The target is a bacterial ribbon-helix-helix domain-containing protein.

Target sequence: MSALERATSTTLVGRNIRVNGRRTSARLEPSMWTAFYDIARREGRHVDDIATEIANLKRPETSLTAALRVFIMAYYREAATEQGHKDAGHGMREPAQVWSNQGTFSEALEAVSQLVSVAA

Starting minibinder sequence: NKTEKVIELIDEKYEQLSIKFEANFKILQEAASGEREMSEEEVEEYFESQEELLELMIELKEKRKKLLQ

Modelled complex:
Amino acid sequence: MSALERATSTTLVGRNIRVNGRRTSARLEPSMWTAFYDIARREGRHVDDIATEIANLKRPETSLTAALRVFIMAYYREAATEQGHKDAGHGMREPAQVWSNQGTFSEALEAVSQLVSVAA
Amino acid sequence: NKTEKVIELIDEKYEQLSIKFEANFKILQEAASGEREMSEEEVEEYFESQEELLELMIELKEKRKKLLQ
């Protein structure tokens, strides 16, 4: 295992995304990028559209990077929690195959709006 | 010289945390898709671990940035 491979794995990854039609750069951990693209695929949305919603919801003082991290973490927490409810037979009305589309995304956006009031 | 050694230690620790973060995140992704069964309590434990790992990773990057000033 070369030192170069090890150093490369610790580097934040900068990627260009479009926010409100403007090219913007964000630097995130590689696993966070993978997760963000996974969310987009699950929701049937483009990453630029999700990033735009997040940017419009966050406070101006909050960086886009911080808001993206909060959104991604909240999304998977909610998605995994809802799947756990279905497995335990809690009587949730959500279809097993469409477990995240209405509630999970909205909860993740809510976490972004609350970040401004909590992270301060 | 000492600053370079501290940066090396930061990068080594960051890599260790990143590996754990990625492994745990995969588990949460599998739980979310139904490929892995997890109780609500287990989901919360993994999520709490992910928050701690992310906070530490961010702190290490901030310390690294300050050392390069």
């Amino acid at each position: 295992m070369s030192a170069l491979e090890r150093a490369t794995s610790t580097t934040l990854v900068g990627r260009n995304i479009r926010v409100n039609g403007r090219r913007t750069s964000a630097r995130l951990e590689p696993s966070m990028w993978t997760a963000f693209y996974d969310i987009a695929r699950r929701e049937g949305r483009h990453v630029d559209d999700i990033a735009t919603e997040i940017a419009n919801l966050k406070r101006p003082e909050t960086s886009l990077t911080a808001a993206l991290r909060v959104f991604i973490m909240a999304y998977y927490r909610e998605a995994a929690t809802e799947q756990g409810h279905k497995d335990a037979g809690h009587g949730m009305r959500e279809p097993a195959q469409v477990w995240s589309n209405q509630g999970t995304f909205s909860e993740a956006l809510e976490a972004v709006s609350q970040l401004v009031s909590v992270a301060a | 010289n000492k600053t370079e050694k501290v940066i090396e230690l930061i990068d080594e620790k960051y890599e260790q945390l990143s590996i754990k973060f990625e492994a745990n995140f995969k588990i949460l992704q599998e739980a979310a898709s139904g490929e892995r069964e997890m109780s609500e309590e287990e989901v919360e434990e993994y999520f709490e671990s992910q928050e701690e790992l992310l906070e530490l990773m961010i702190e290490l990057k901030e310390k690294r940035k300050k050392l390069l000033q």

All structures and binding outcomes described here are predictions from modelled complexes of target and binder, not measurements.

The first mutation, Tyr14Thr, is predicted to be tolerated, with affinity about equal to that of the starting design. Tyr14, on the binder's first helix, only grazes Leu12 and Glu29 of the target, and the shorter threonine makes no consistent contact at all. The tyrosine therefore seems to contribute little. With nothing gained, the starting design remains the parent, the sequence on which the next mutation is made.

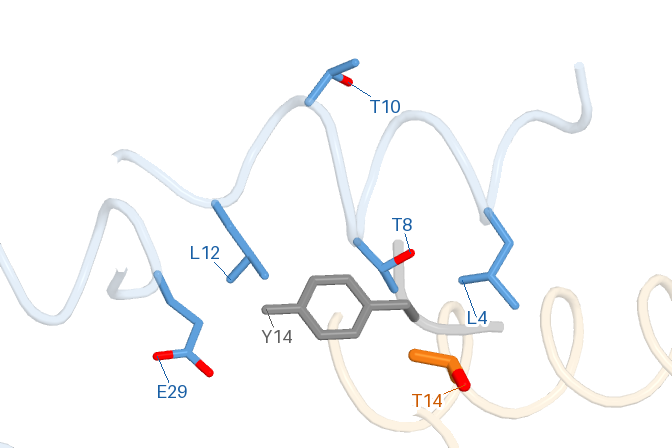
Tyr14Thr near target Leu12 and Glu29, with the old side chain in gray, the new one in orange and target residues in blue. Only one of the repeated predictions is pictured each time, with dashes for its possible hydrogen bonds; the text goes by what most predictions agree on, which may be fewer bonds.

Ala31Leu is expected to reduce affinity. The binder's Ala31, further along the first helix, lies at the edge of the interface in light contact with target Ala80 and Gln83. The mutant cannot be placed reliably on the target, so its contacts are unknown. There may be too little room for a branched side chain, and the alanine stays.

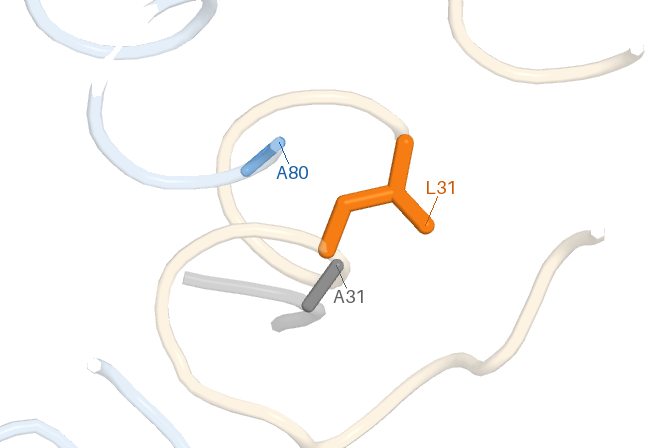
Ala31Leu beside target Ala80.

Phe21Tyr is predicted to impair binding. In the parent, this first-helix ring rests against the target's Met32 and Met73, whose flexible, nonpolar side chains suit an aromatic partner. The mutant yields no dependable model of the complex. Tyrosine differs only by a hydroxyl, so a plausible inference is that this polar group costs space or water contacts that the methionines cannot repay. Phe21 is retained.

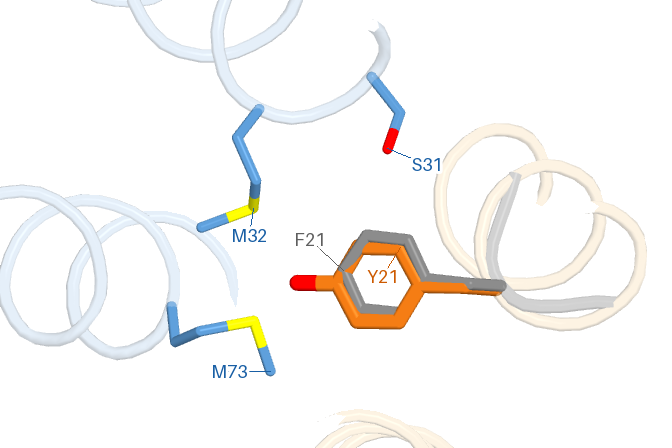
Phe21Tyr, laid onto the parent's pose, with target Ser31, Met32 and Met73.

The same substitution one turn along the helix, Phe25Tyr, is predicted to be damaging. Phe25 sits in a hydrophobic patch formed by target Met32, Ala35, Ile72 and Tyr76. With tyrosine, the binder's position becomes uncertain. The patch probably fits phenylalanine closely and leaves little room for an added polar atom, and the mutation is dropped.

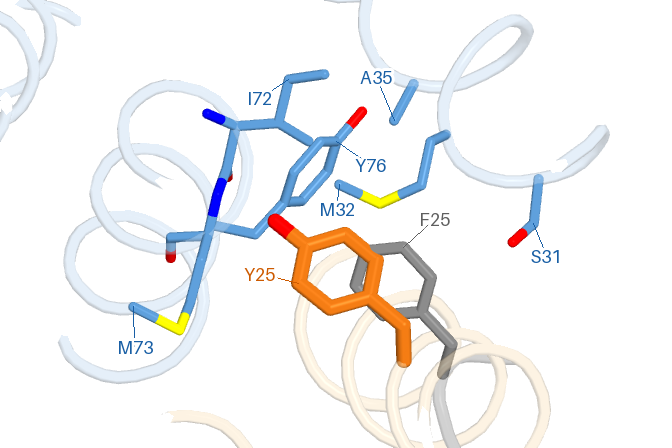
Phe25Tyr among target Met32, Ala35, Ile72 and Tyr76.

The Phe47Glu mutant is predicted to bind more weakly. Phe47 projects from the binder's second helix and lies against Met73 and Arg77 of the target. Glutamate could in principle pair with the arginine, but no trustworthy arrangement emerges to show such a pair. An aromatic ring can cover both a methionine and the hydrocarbon stem of an arginine, and losing that cover is the likely cost. The parent is unchanged.

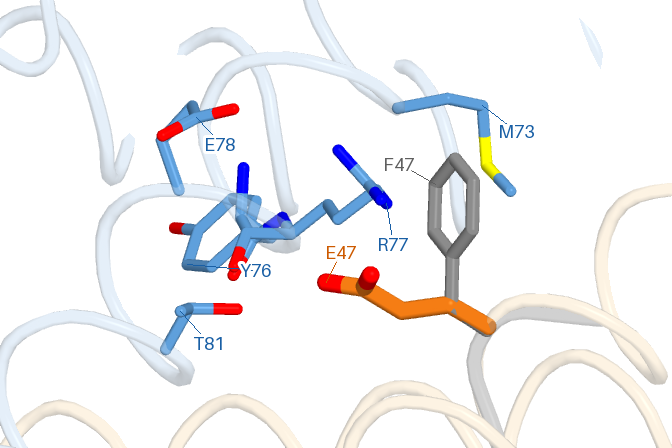
Phe47Glu, laid onto the parent's pose, near target Met73, Tyr76 and Arg77.

With Leu28Ser, the modelled interaction gets weaker. Leu28, on the first helix, only brushes target Ala80, yet the serine mutant has no well-defined place on the target. So light a contact does not explain the result. Leucine may also help hold the binder's own helices in shape, a task for which small, polar serine is poorly suited. Leu28 is kept.

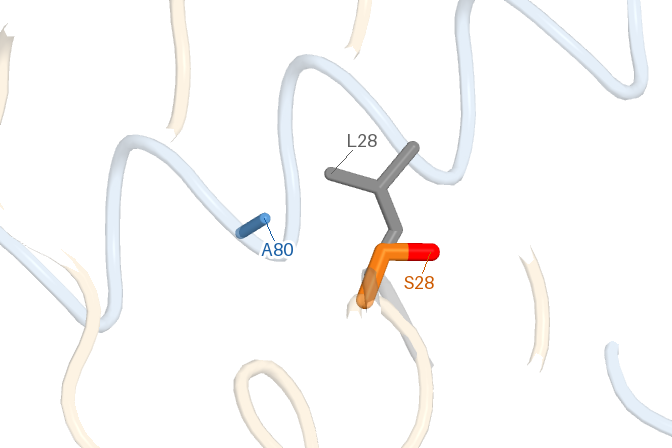
Leu28Ser, laid onto the parent's pose, next to target Ala80.

Phe25Trp is expected to reduce affinity. The parent's contacts with target Met32, Ala35, Ile72 and Tyr76 again give way to an unreliable model. Tryptophan and tyrosine are both larger than phenylalanine and both carry a polar group, so either bulk or polarity could account for the two results. Aromatic character alone appears insufficient here, and Phe25 stays.

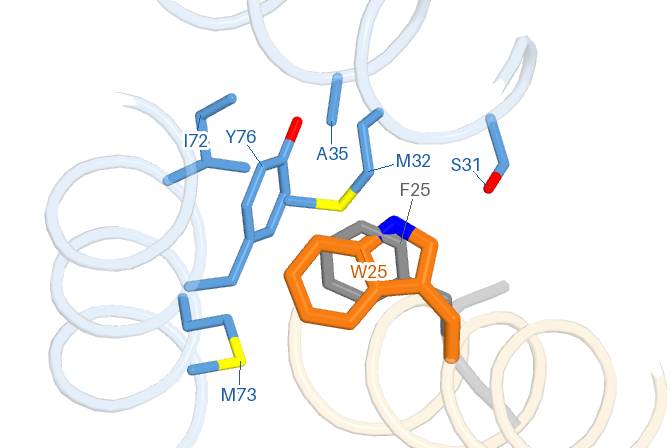
Phe25Trp with target Met32, Ala35, Ile72, Met73 and Tyr76.

Glu22Lys is predicted to impair binding. Glu22, on the first helix, makes only marginal contact with target Ser31 in the parent, and the mutant's binding mode is unresolved. Ser31 lies near the start of a target helix, where exposed backbone NH groups tend to welcome negative charge. Reversing the charge may be unfavorable for that reason, and the glutamate is retained.

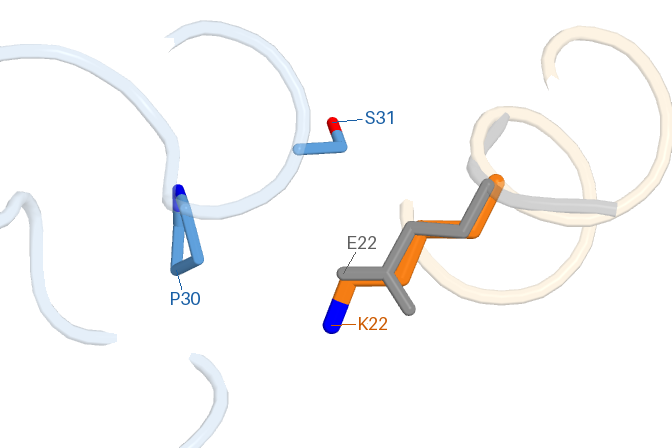
Glu22Lys, laid onto the parent's pose, near target Pro30 and Ser31.

Tyr14Phe is predicted to improve binding. The tyrosine lightly touches target Leu12 and Glu29, whereas the phenylalanine lightly touches Leu12 and Arg69. These faint contacts do not account for the gain. Since threonine made no appreciable difference, simply removing the tyrosine is not enough, and a wholly nonpolar ring may help the first helix settle against the target. This mutant becomes the parent.

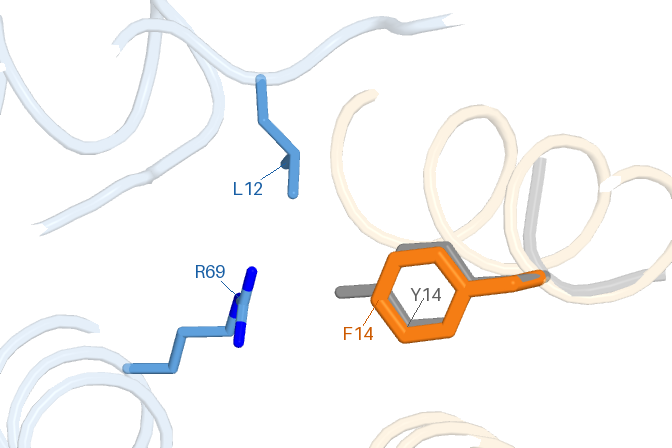
Tyr14Phe near target Leu12 and Arg69, with the previous binder laid onto the new pose.

Against this new parent, Glu44Asn is predicted to be damaging. Glu44, on the second helix, forms a salt bridge with target Arg77. Asparagine still makes a hydrogen bond to the arginine, but it is shorter and uncharged. Elsewhere, binder Phe21 loses contact with target Arg69, and binder Glu40 with target His85. The comparison suggests that a neutral hydrogen bond is an incomplete substitute for the charge pair, and Glu44 is kept.

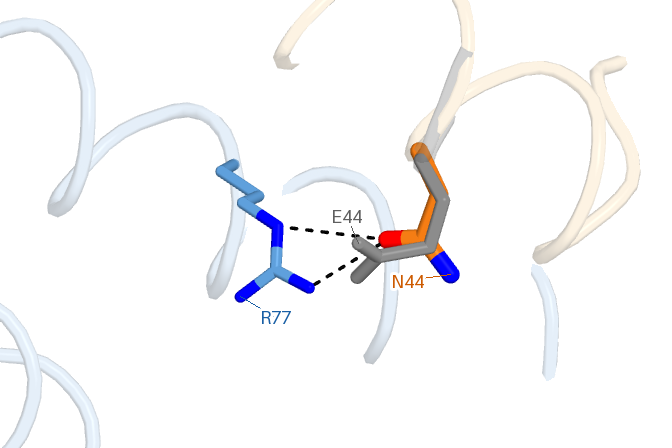
Glu44Asn facing target Arg77.

The Gln50Tyr mutant is predicted to bind more weakly. Gln50, in the middle of the second helix, rests against target Met73. Tyrosine keeps that contact, reaches Arg69 and forms hydrogen bonds to the backbone of Arg69 and Val70, while binder Leu28 comes against target Tyr76 and Arg77. The added contacts leave the outcome unexplained, although fitting a rigid ring here may carry a cost that they do not reveal. The mutation is not carried forward.

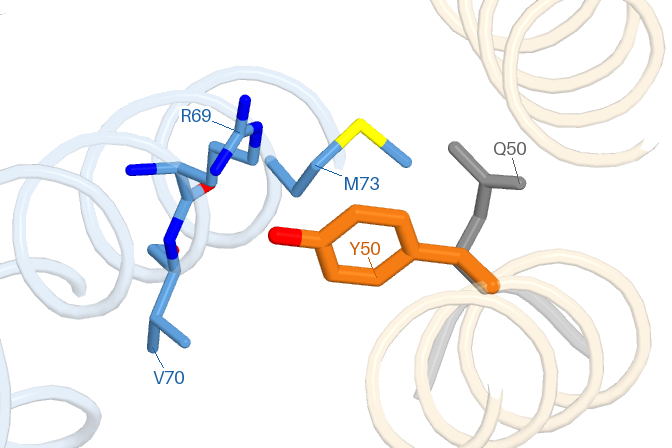
Gln50Tyr with target Arg69, Val70 and Met73.

For Gln29Lys, the modelled interaction gets weaker. The binder's Gln29, on the first helix, lies against target Tyr76. Lysine preserves this contact and adds a salt bridge to target Asp38, so the contacts offer no evident cause for the loss. Salt bridges at an exposed edge often yield little, because water competes for both charges and a long side chain must give up its mobility. Gln29 remains.

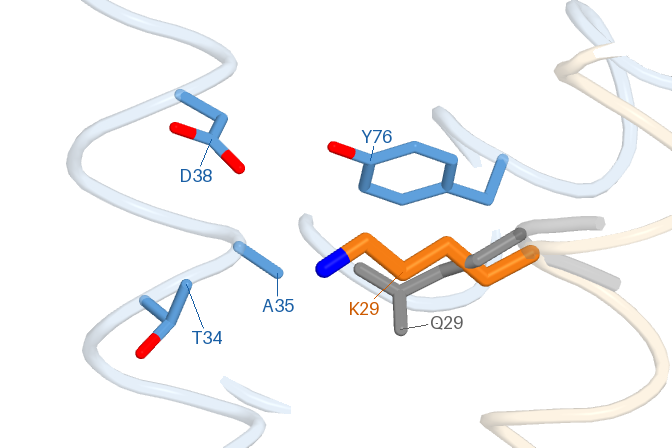
Gln29Lys near target Asp38 and Tyr76.

Glu22Phe is expected to reduce affinity sharply. In the present parent, Glu22 is well engaged: it lies against target Glu29 and Ser31 and makes hydrogen bonds to both the side chain and the backbone of Ser31. Phenylalanine touches Glu29 and Met32 but cannot form those bonds. The binder also moves on the target, and its Phe21 and Ile58 part from target Arg69 and Ala66, respectively. Taken with the lysine result, this suggests that Ser31 calls for a hydrogen-bond acceptor. Glu22 stays.

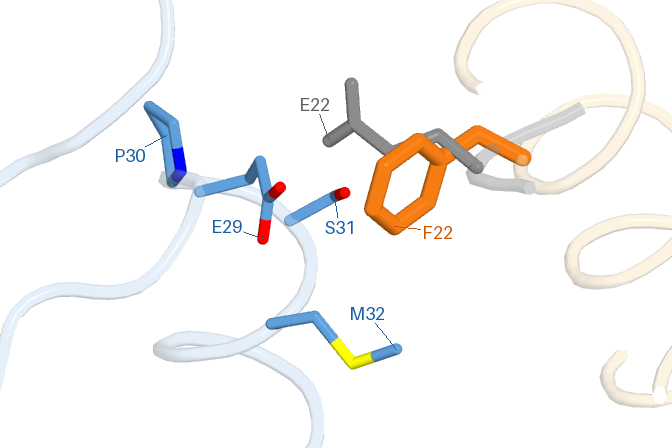
Glu22Phe beside target Glu29, Ser31 and Met32.

Lys61Glu is predicted to enhance affinity greatly. Lys61, toward the end of the binder's second helix, has no persistent partner on the target. Glutamate forms a salt bridge with target Arg69 and hydrogen bonds to Ser63 and Thr65. A positive charge flanked by hydroxyl groups is a natural site for a carboxylate, and this match probably underlies the gain.

The binder also adopts a different position. Its Phe25 now reaches target Ser31, and its Phe47 reaches Tyr76 and Ala80. In exchange, binder Ala32 leaves target Ala79 and Ala80, and binder Glu40 leaves Thr81. The mutant, carrying both Tyr14Phe and Lys61Glu, becomes the parent.

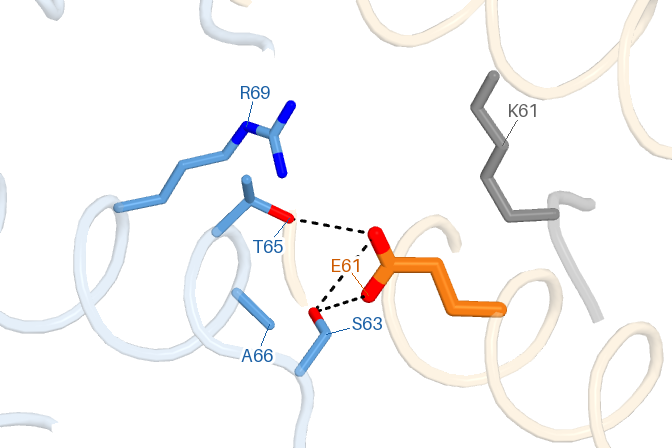
Lys61Glu with target Ser63, Thr65, Ala66 and Arg69.

Glu51Ser is predicted to impair binding. In this parent, Glu51 on the second helix joins Glu44 in pairing with target Arg77. Serine loses the salt bridge and only grazes Met73. Binder Phe25 loses target Met73, and Phe47 loses Tyr76 and Ala80. Binder Ala32 regains target Ala79 and Ala80, but binder Glu37 comes close to the similarly charged Asp87 of the target. The salt bridge may thus help seat the aromatic residues as well as supply attraction. Glu51 is retained.

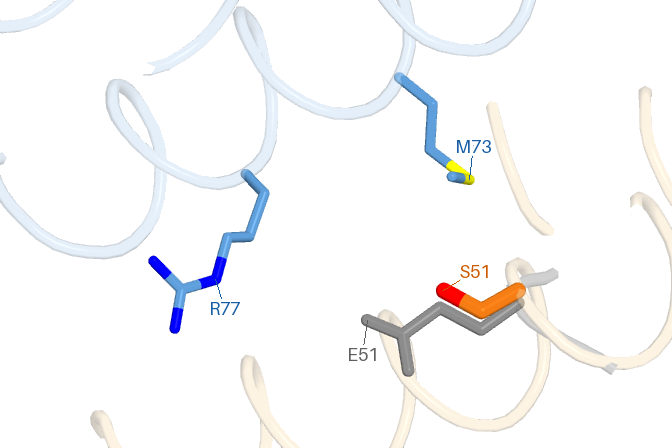
Glu51Ser near target Met73 and Arg77.

Glu22Asp is predicted to be tolerated, with no appreciable change in affinity. Although shorter, aspartate keeps the hydrogen bonds to the side chain and backbone of target Ser31 and the contact with Glu29. It gives up the close packing against Ser31, while binder Ala32 picks up target Tyr76. Of the replacements tried here, only this one preserves the carboxylate and only this one preserves predicted affinity, so the acidic group seems to matter more than chain length. The parent stands.

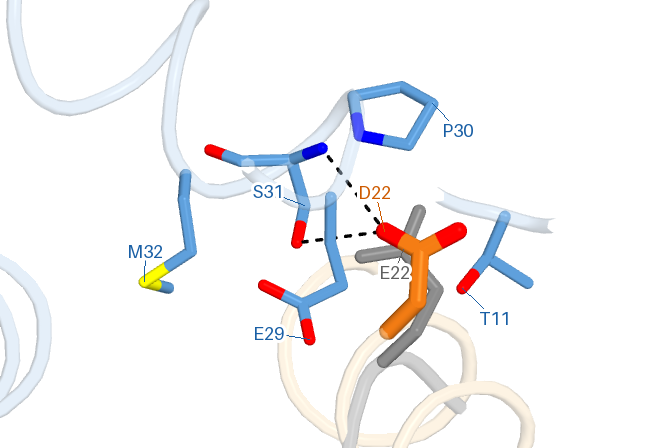
Glu22Asp with target Glu29 and Ser31.

The best design overall is the Tyr14Phe, Lys61Glu double mutant, which is predicted to bind far more tightly than the starting design and has a confidently modelled interface.

Final sequence: NKTEKVIELIDEKFEQLSIKFEANFKILQEAASGEREMSEEEVEEYFESQEELLELMIELEEKRKKLLQ

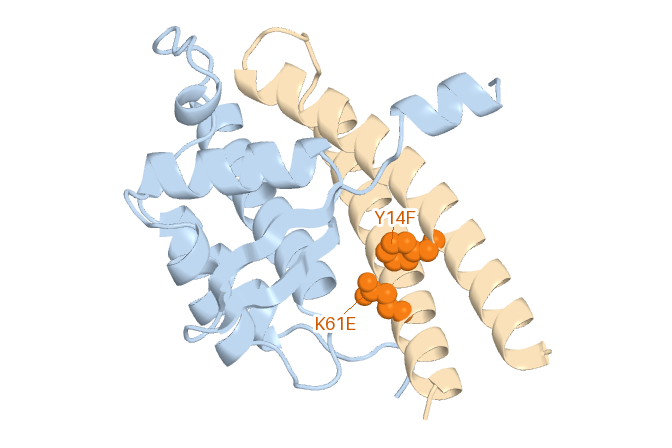
The final complex, with the target in pale blue, the binder in pale orange and the side chains that differ from the start as orange spheres.

For this target, the predictions favor a hydrophobic center built on binder Phe21, Phe25 and Phe47, which together cover target Met32, Ala35, Ile72, Met73 and Tyr76. Plain phenylalanine is preferred to tyrosine at 21, to tyrosine or tryptophan at 25, and to glutamate at 47. Binder Leu54, Met57 and Ile58 extend the nonpolar contact toward target Ala66, Arg69 and Val70, although their contributions are untested. Phenylalanine is also favored at binder position 14, despite its slight contact with the target.

Around this center, the predictions favor acidic side chains with specific partners: binder Glu61 for target Arg69, Ser63 and Thr65, binder Glu44 and Glu51 for target Arg77, and glutamate or aspartate at binder position 22 for target Ser31. They disfavor removing or reversing these charges, replacing the binder's Leu28 with serine, or enlarging its Ala31 to leucine. They also favor glutamine at binder positions 29 and 50 over lysine and tyrosine, respectively, whose extra contacts come with weaker predicted binding.